Target, the DUF6968 domain-containing protein from Blastococcus saxobsidens: MTMVQQLGQVVAERRLEAVAADGTRTPVTVLIGAPVPDPAGGGDWFCPHRVDGLGEDSAGGAFGVDSLQALLLSVHALRLGLDQRAEEASVRLEWLGLPDTGLTVPPPFLGLRPRG

Starting binder, a 75-residue minibinder: MARRRSREEREIERVLEKMLERLSPEQRERLLYWYANAEGVESGEDEDFYYLSFSFRDEDGNLVYLIYAVAKPRQ

Predicted structure:
């Protein structure tokens, strides 16, 4: 059983850098795919995403009741995954030289928080 | 003898049960599969939705991060 669908059409991209303690900088690319109807049915939507270059590549996404909710939740899932992986790899993620990925979903209407 | 579950585990299980009530059989099977295989699970809830967040490894060893939201019944 395939756990994560292919990315499909890319609708958004962000380039980040992973900065190690020794100063080494490695590119990290975040891709968001177009939301699609959930193949399992039920009228829900799925928004896939992908991260390349932070150690191993990864994929993920979110299911929501419509395409916009799936998109917003997918951005939140991206944020959660990047934070966890950066901590595990002992790197800091930077966007445009800033120590923040900029993947912020305005007020946590989702009930899930990046930090508990 | 069953171990005492943490408050977080009890809340996750409650949210899971509520979400399963709203899902189709195929969606339920998939959600239960993710729940059984996840390395990490967190739950969330607001006035209108239940949420579960999963992290796990796929067949190729890639990290996968998923969030699932299900609408609550109208009150």
């Amino acid at each position: 059983m395939t756990m994560v669908q292919q990315l499909g059409q890319v609708v958004a991209e962000r380039r980040l850098e992973a900065v190690a303690a020794d100063g080494t900088r490695t590119p990290v690319t975040v891709l968001i795919g177009a939301p699609v109807p959930d193949p399992a049915g039920g009228g829900d939507w799925f928004c896939p995403h992908r991260v390349d270059g932070l150690g191993e590549d990864s994929a993920g996404g979110a299911f929501g009741v419509d395409s916009l909710q799936a998109l917003l939740l997918s951005v939140h899932a991206l944020r959660l995954g990047l934070d966890q992986r950066a901590e595990e790899a002992s790197v800091r993620l930077e966007w445009l030289g800033l120590p923040d990925t900029g993947l912020t979903v305005p007020p946590p209407f989702l009930g899930l928080r990046p930090r508990g | 003898m069953a171990r005492r579950r943490s408050r977080e585990e009890r809340e996750i299980e409650r949210v899971l049960e509520k979400m399963l009530e709203r899902l189709s059989p195929e969606q339920r099977e998939r959600l239960l599969y993710w729940y059984a295989n996840a390395e990490g699970v967190e739950s969330g809830e607001d006035e209108d939705f239940y949420y579960l967040s999963f992290s796990f490894r796929d067949e190729d060893g890639n990290l996968v991060y998923l969030i699932y939201a299900v609408a609550k019944p109208r009150q």

The target offers a surface of mixed character. The edge of one strand, S58 to F63, leaves backbone groups free to pair with a binder strand. Beside it, a helix presents L73, H76, A77, G81 and R85. A loop carries acidic D38 and D44, and another, around F109 to L112, is largely greasy.

The starting binder laid its third strand along the target's A59, G61 and F63. Its second helix reached the acidic loop, and its second strand placed F49 and Y51 over greasy ground. Structures and binding outcomes alike are computed here, not measured, so every effect described is a prediction, and whether any design really binds is unknown. A design replaced the best design so far only when it was predicted to bind better; otherwise the next one started from the same best.

## Design 1: E26→L and A69→F

Once E26→L and A69→F were adopted, the binder was predicted to bind the target much more loosely. E26, on the binder's second helix, had rested on the target's A40; L26 only grazed G41 and G42. A69, on the third strand, had paired its backbone with the target's F63. F69 instead pressed on L73, H76, A77 and L80, and the whole pose moved. The bulk of phenylalanine probably did not fit the original strand pairing, though E26→L may share the blame.

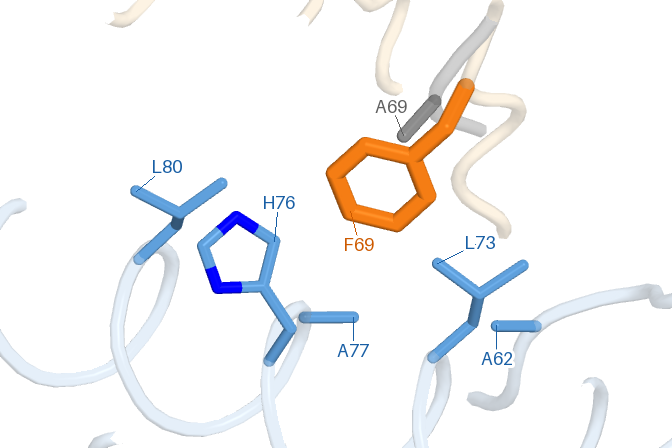
Close-up of A69→F, the old binder laid onto the new pose, with the old side chain gray, the new one orange, and target residues A62, L73, H76, A77 and L80 blue. These views use one predicted model apiece and draw its polar contacts as dashes; the text counts only contacts that most of the models share.

## Design 2: Q27→K

Q27→K versus the best design so far: predicted stronger, so K27 was carried forward. Q27 sat on the second helix, where its side chain hydrogen-bonded to the target's G41 backbone and to D44. K27 kept the G41 bond, turned the D44 contact into a salt bridge, and also lay against A40. A positive charge likely suits this acidic loop better than a neutral amide.

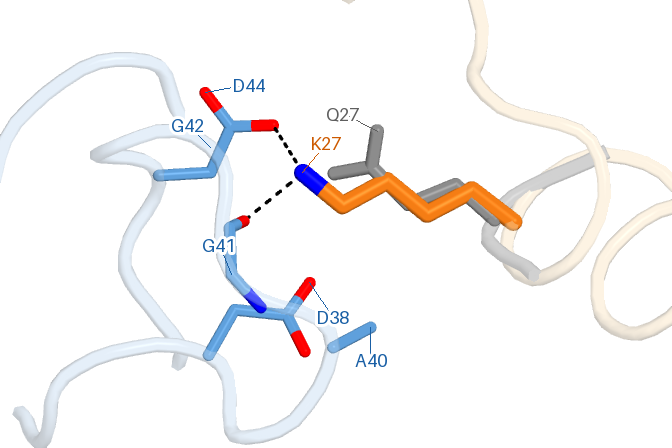
Close-up of Q27→K with target residues D38, A40, G41, G42 and D44.

## Design 3: L66→Q

Here's the takeaway for L66→Q: predicted binding deteriorated badly. L66, on the third strand, had nestled against the target's V4, F46, G60 and G61. Q66 kept only G61, the pose shifted, and the binder's R57 swapped its salt-bridge partner from the target's E56 to E88. A polar amide was probably a poor substitute for leucine beside V4 and F46.

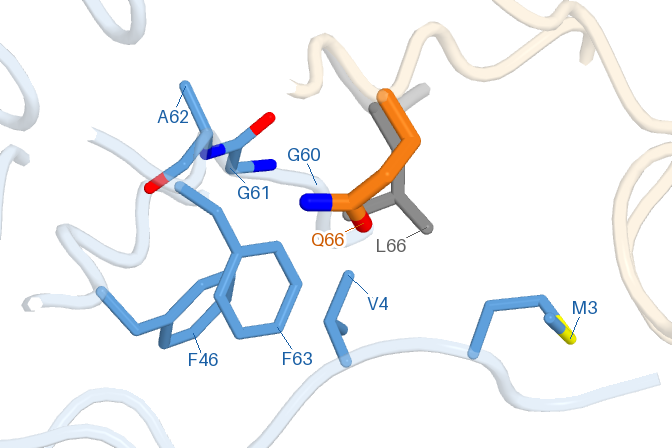
Close-up of L66→Q with target residues M3, V4, F46, G60, G61, A62 and F63.

## Design 4: F49→L and R57→V

F49→L and R57→V, applied to this binder, yielded what was predicted to be a far looser binder of the target. Both positions lie on the second strand. F49 had covered the target's V65 and Q69, while L49 merely brushed Q69, L110 and G111. R57 had formed a salt bridge with E56, and V57 made no lasting contact. The pose shifted too. Uncharged valine cannot pair with E56, which may explain part of the loss, but the two replacements were not separated.

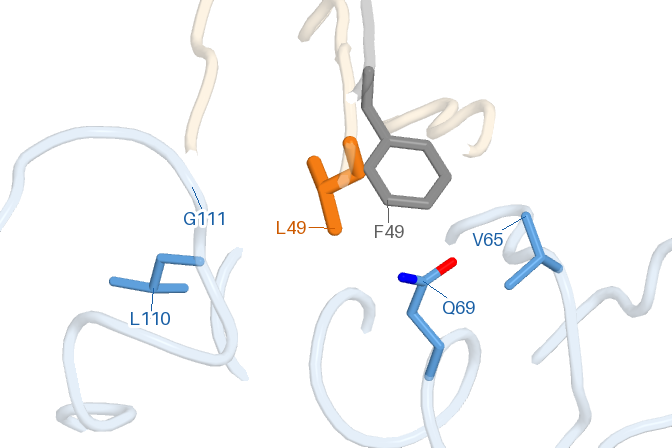
Close-up of F49→L with target residues V65, Q69, L110 and G111.

## Design 5: K27→L and L66→Y

Once K27→L and L66→Y were adopted, the binder was expected to bind the target much more loosely. L27 only skimmed the target's D38, A40, G41 and G42, where K27 had held D44 in a salt bridge. Y66 still covered F46, G60 and G61, and added contacts with M3, including a side-chain hydrogen bond to its backbone, but lost V4. The pose shifted. Losing the positive charge near D44 likely hurt, though Y66 may have contributed.

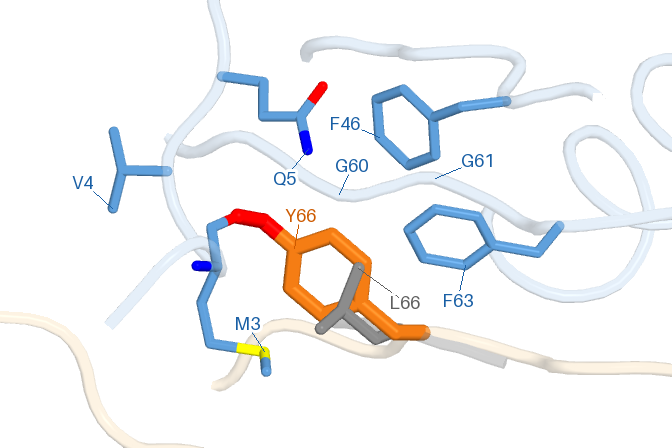
Close-up of L66→Y with target residues M3, V4, Q5, F46, G60, G61 and F63.

## Design 6: K27→Y and A69→L

K27→Y and A69→L versus the best design so far: predicted far weaker. The model gave no reliable placement for this design, so its new contacts cannot be read. What stood to be lost was K27's salt bridge with the target's D44 and A69's backbone pairing with F63. Tyrosine carries no positive charge to answer D44, which is one plausible cause; the leucine at 69 is another suspect.

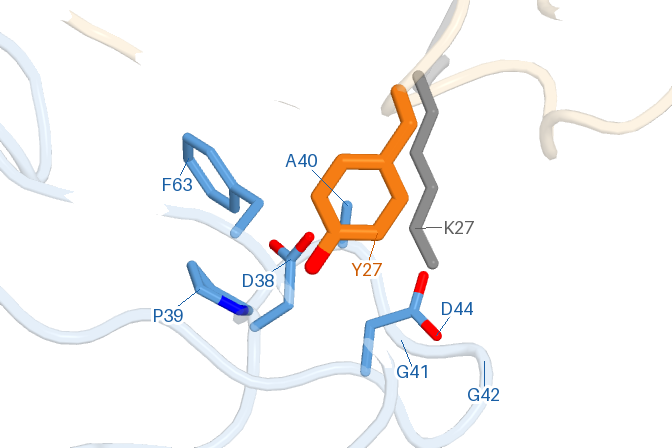
Close-up of K27→Y, the variant laid onto the earlier design's pose, with target residues D38, P39, A40, G41, G42, D44 and F63.

## Design 7: R30→V

Here's the takeaway for R30→V: predicted binding deteriorated. R30, on the second helix, had formed a salt bridge with the target's D38 and lain against F63. V30 held neither contact. The binder's K27 was modelled reaching D38 instead, yet the design still fell short. Uncharged valine cannot replace arginine's attraction to D38, a likely reason for the loss.

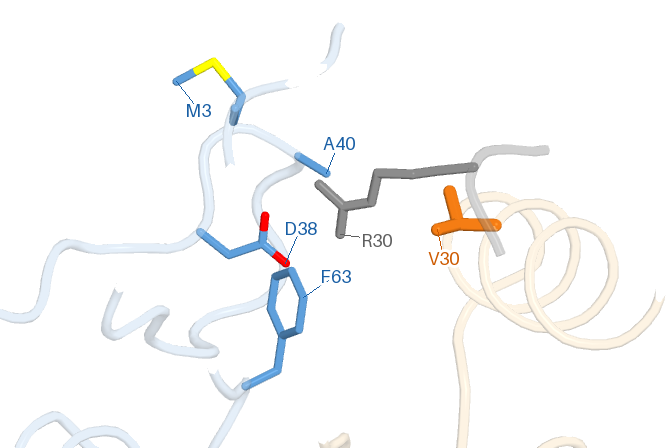
Close-up of R30→V with target residues M3, D38, A40 and F63.

## Design 8: R30→D and I67→L

R30→D and I67→L, applied to this binder, yielded a much looser binder by prediction. D30 placed a negative charge near the target's D38, where R30 had made a salt bridge. On the third strand, L67 kept the backbone hydrogen bonds with G61 and F63, but its side chain traded L73 and H76 for A62, keeping A77. The pose shifted as well. Repulsion between D30 and D38 probably contributed; the share due to L67 is unknown.

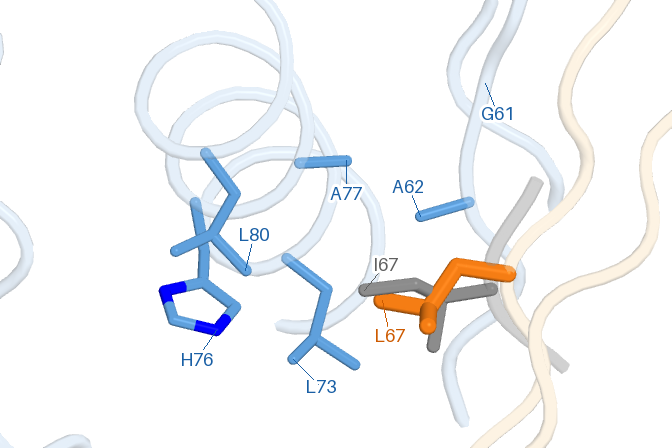
Close-up of I67→L with target residues G61, A62, L73, H76, A77 and L80.

## Design 9: W34→H and I67→V

Once W34→H and I67→V were adopted, the binder was predicted to bind the target more loosely. W34, on the second helix, had covered the target's F63; H34 found no steady partner. V67 preserved the backbone bonds with G61 and F63 but, like L67 before it, gave up L73 and H76. Both new side chains are smaller than the old ones, so less greasy surface was probably covered. The contacts do not show which loss mattered more.

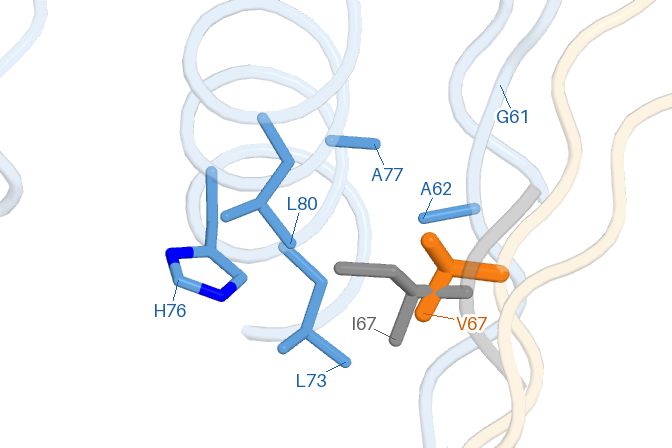
Close-up of I67→V with target residues G61, A62, L73, H76, A77 and L80.

## Design 10: L63→P and Y68→H

L63→P and Y68→H versus the best design so far: predicted stronger, so both were carried forward. Both sit on the third strand. P63 touched the target's E56, S58 and R85 just as L63 had, and kept the backbone hydrogen bond with A59. H68 stayed against F63, as Y68 had. The contacts therefore do not explain the gain, and it cannot be assigned to either replacement.

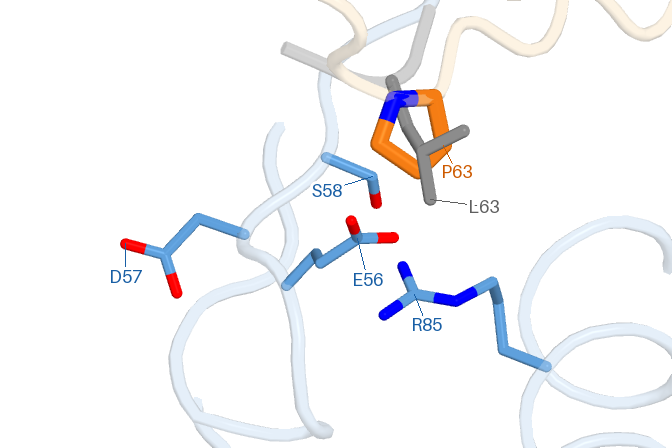
Close-up of L63→P with target residues E56, D57, S58 and R85.

## Design 11: Y65→I and H68→Y

Here's the takeaway for Y65→I and H68→Y: predicted binding deteriorated. Y65, on the third strand, had covered the target's S58, G81 and R85 while its backbone bonded to A59 and G61. I65 lost the A59 bond and turned to A77, L80 and G81. Y68 still rested on F63. The pose shifted, and R57 left E56 for E88. Isoleucine lacks tyrosine's ring and hydroxyl, perhaps a poorer match for S58 and R85, but the return to Y68 could also have counted.

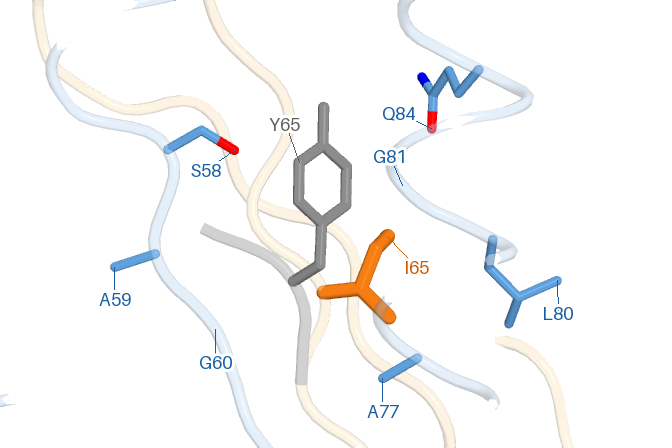
Close-up of Y65→I with target residues S58, A59, G60, A77, L80, G81 and Q84.

## Design 12: E42→L and G61→A

E42→L and G61→A, applied to this binder, yielded a tighter predicted binder, and both were carried forward. E42, on the first strand, had only skimmed the target's L112 and R113. L42 settled against L80, L112, R113 and P114. The binder's residue 61, on the third strand, grazed the target's E56 before and after. A greasy side chain likely suits L80, L112 and P114 better than a charged one, though A61 may have helped.

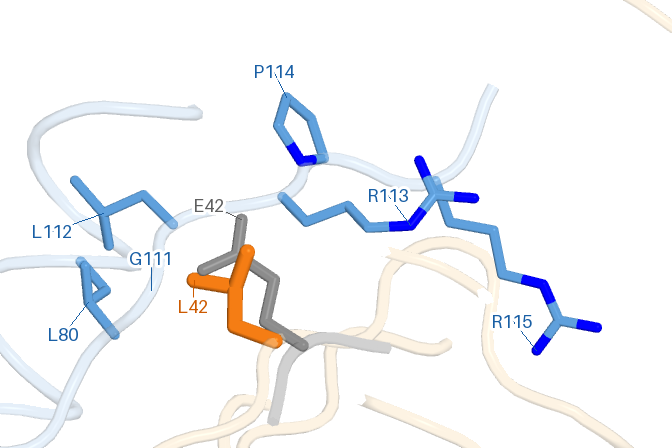
Close-up of E42→L with target residues L80, G111, L112, R113, P114 and R115.

## Design 13: F49→M and P63→E

Once F49→M and P63→E were adopted, the binder was expected to bind the target far more loosely. No trustworthy placement emerged, so there are no new contacts to compare. F49 had covered the target's V65 and Q69, and P63 had touched E56 and S58. A negative charge at 63 would probably be unwelcome so near acidic E56, but M49 remains an equally open explanation.

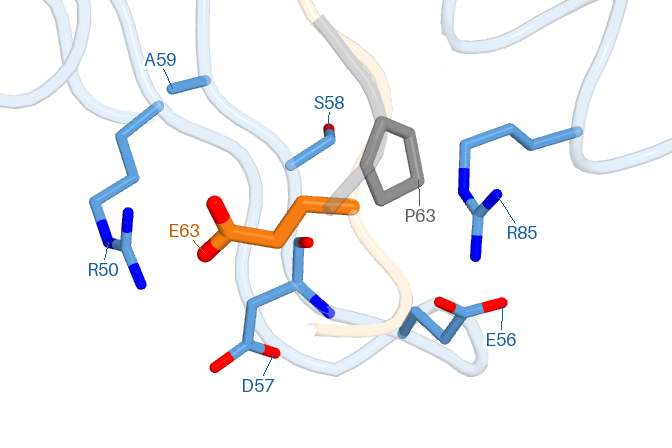
Close-up of P63→E, the variant laid onto the earlier design's pose, with target residues R50, E56, D57, S58, A59 and R85.

## Design 14: E8→N

E8→N versus the best design so far: predicted weaker. E8, on the first helix, had only grazed the target's R113, and N8 made no steady contact. Elsewhere, L42 lost its hold on L112 and R113, and E59 lost M1. The loss of a negative charge near R113 may explain the drop, even though the original contact was slight.

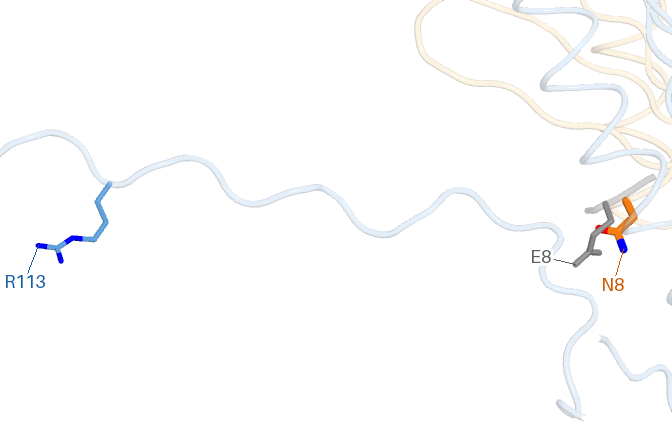
Close-up of E8→N with target residue R113.

## Design 15: A2→P and G40→Y

Here's the takeaway for A2→P and G40→Y: predicted binding deteriorated. Residue 2, in the binder's opening loop, touched nothing steadily in either form. G40, on the first strand, had skimmed the target's R115; Y40 skimmed Q84 instead. Nearby, L42 lost L112 and R113. The much larger side chain at 40 may have disturbed L42, but the pairing leaves this unproven.

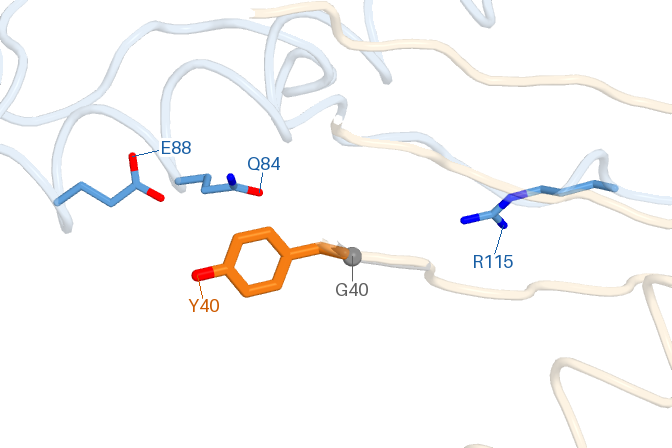
Close-up of G40→Y with target residues Q84, E88 and R115.

## Design 16: Y51→L

Y51→L, applied to this binder, yielded a far looser binder by prediction. Y51 sat on the second strand against the target's L73 and F109, and L51 touched the same two residues. The contacts lost were elsewhere: L42 with R113, and E59 with M1. These hardly account for so large a drop. Leucine does lack tyrosine's aromatic ring and hydroxyl, which probably mattered here.

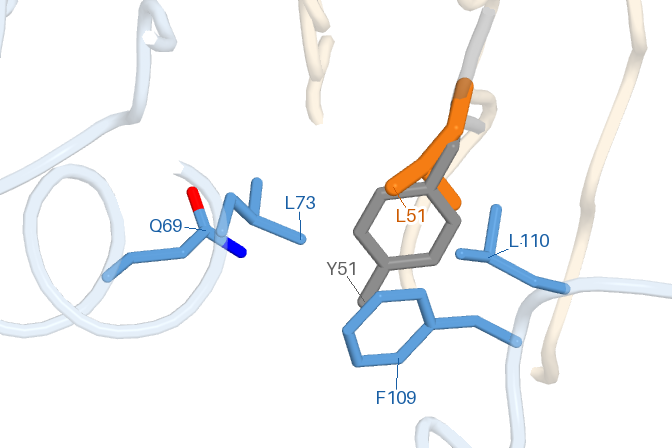
Close-up of Y51→L with target residues Q69, L73, F109 and L110.

## Design 17: F56→L

Once F56→L was adopted, the binder was predicted to bind the target more loosely. F56, on the second strand, had rested on the target's M1, and so did L56. However, L42 lost L80, L112 and R113. Leucine is smaller and not aromatic, so it may have covered M1 less well, but the contacts do not settle the matter.

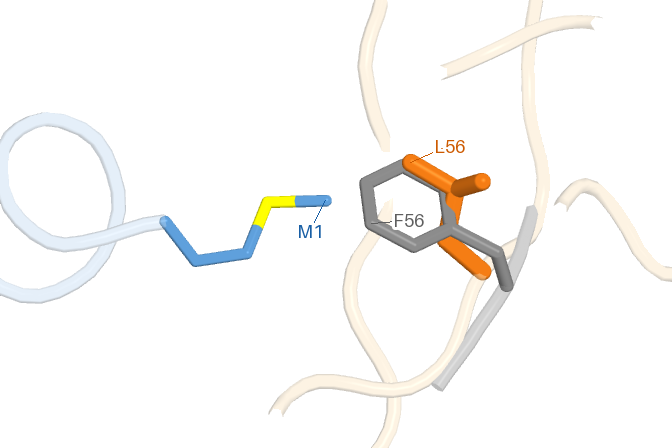
Close-up of F56→L with target residue M1.

## Design 18: G44→E and Y65→I

G44→E and Y65→I versus the best design so far: predicted far weaker. G44, on the first strand, had brushed the target's F109, L110 and G111, while E44 touched nothing steadily. I65 again lost the backbone bond with A59 and the contacts with S58 and R85. The pose shifted, and L42 lost L80, L112 and R113. A charged side chain probably sits poorly beside F109 and L110, but I65 was changed at the same time.

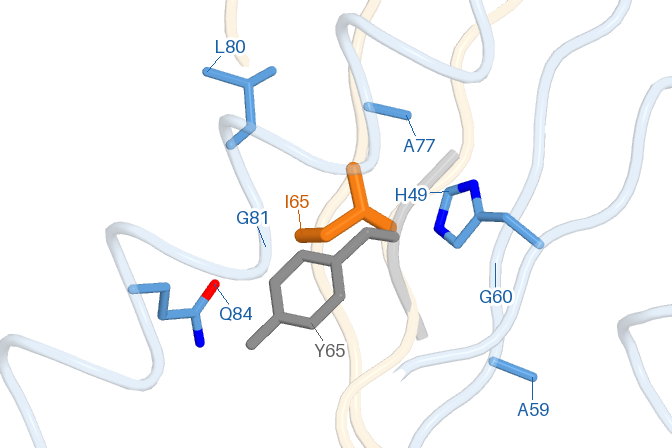
Close-up of Y65→I with target residues H49, A59, G60, A77, L80, G81 and Q84.

## Design 19: S55→T and A71→P

Here's the takeaway for S55→T and A71→P: predicted binding deteriorated badly. T55, on the second strand, grazed the target's Q84 just as S55 had. At the end of the third strand, P71 pressed on V65, which A71 had only skimmed. The one listed loss was E59's contact with M1. The contacts do not explain so large a drop, nor which replacement caused it.

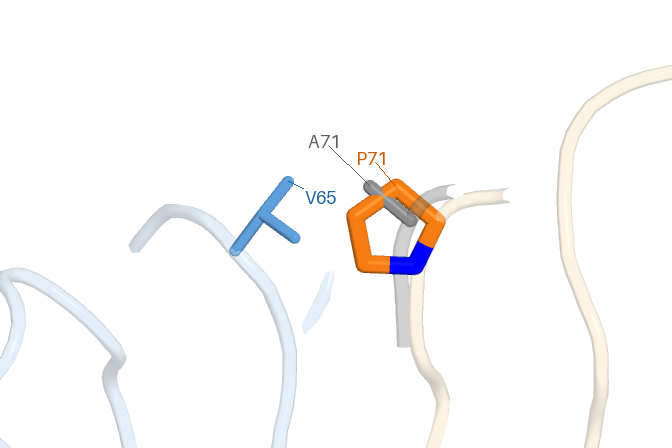
Close-up of A71→P with target residue V65.

## The best design overall

The best design overall was the one that added E42→L and G61→A to Q27→K, L63→P and Y68→H. It was predicted to bind far more strongly than the starting binder.

Final binder: MARRRSREEREIERVLEKMLERLSPEKRERLLYWYANAEGVLSGEDEDFYYLSFSFRDEDANPVYLIHAVAKPRQ

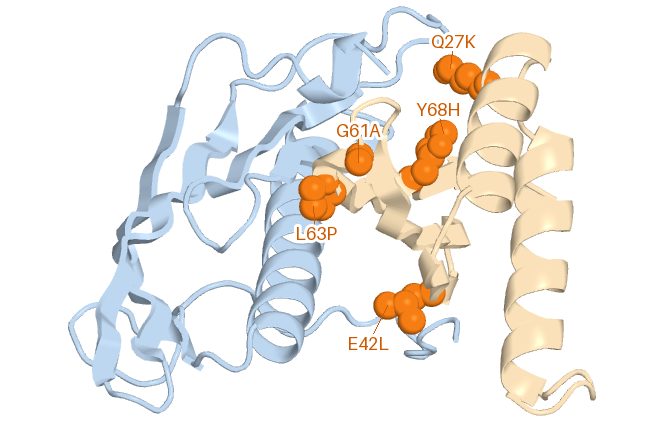
The whole final complex, with the target pale blue, the binder pale orange, and side chains that differ from the start shown as orange spheres.

## What this target wants from a binder

For the acidic loop, the predictions favor positive charge: lysine at binder position 27 facing the target's D44, and arginine at 30 facing D38. Neutral residues at either position did worse, though at 27 leucine and tyrosine were tried only alongside other changes. An acid at 30 is best avoided.

Along the target's exposed strand, they favor leucine at 66, with glutamine the clearest warning. Isoleucine at 67, alanine at 69 and tyrosine at 65 also look worth keeping, but their replacements always came in pairs. Proline at 63 and histidine at 68 arrived together, so their separate value is unknown.

On the second strand, aromatic residues are favored: tyrosine at 51 and phenylalanine at 56, each supported by a single replacement, and phenylalanine at 49 with less certainty. Arginine at 57 has a sensible partner in E56, but was never tested alone.

Near the target's L80, L112 and P114, greasy leucine at 42 is favored over glutamate, with some credit possibly due to alanine at 61. Glutamate at 8 is worth keeping near R113. Glycines at 40 and 44 are safest left alone, since designs that put larger side chains there fared worse, though never with that change by itself.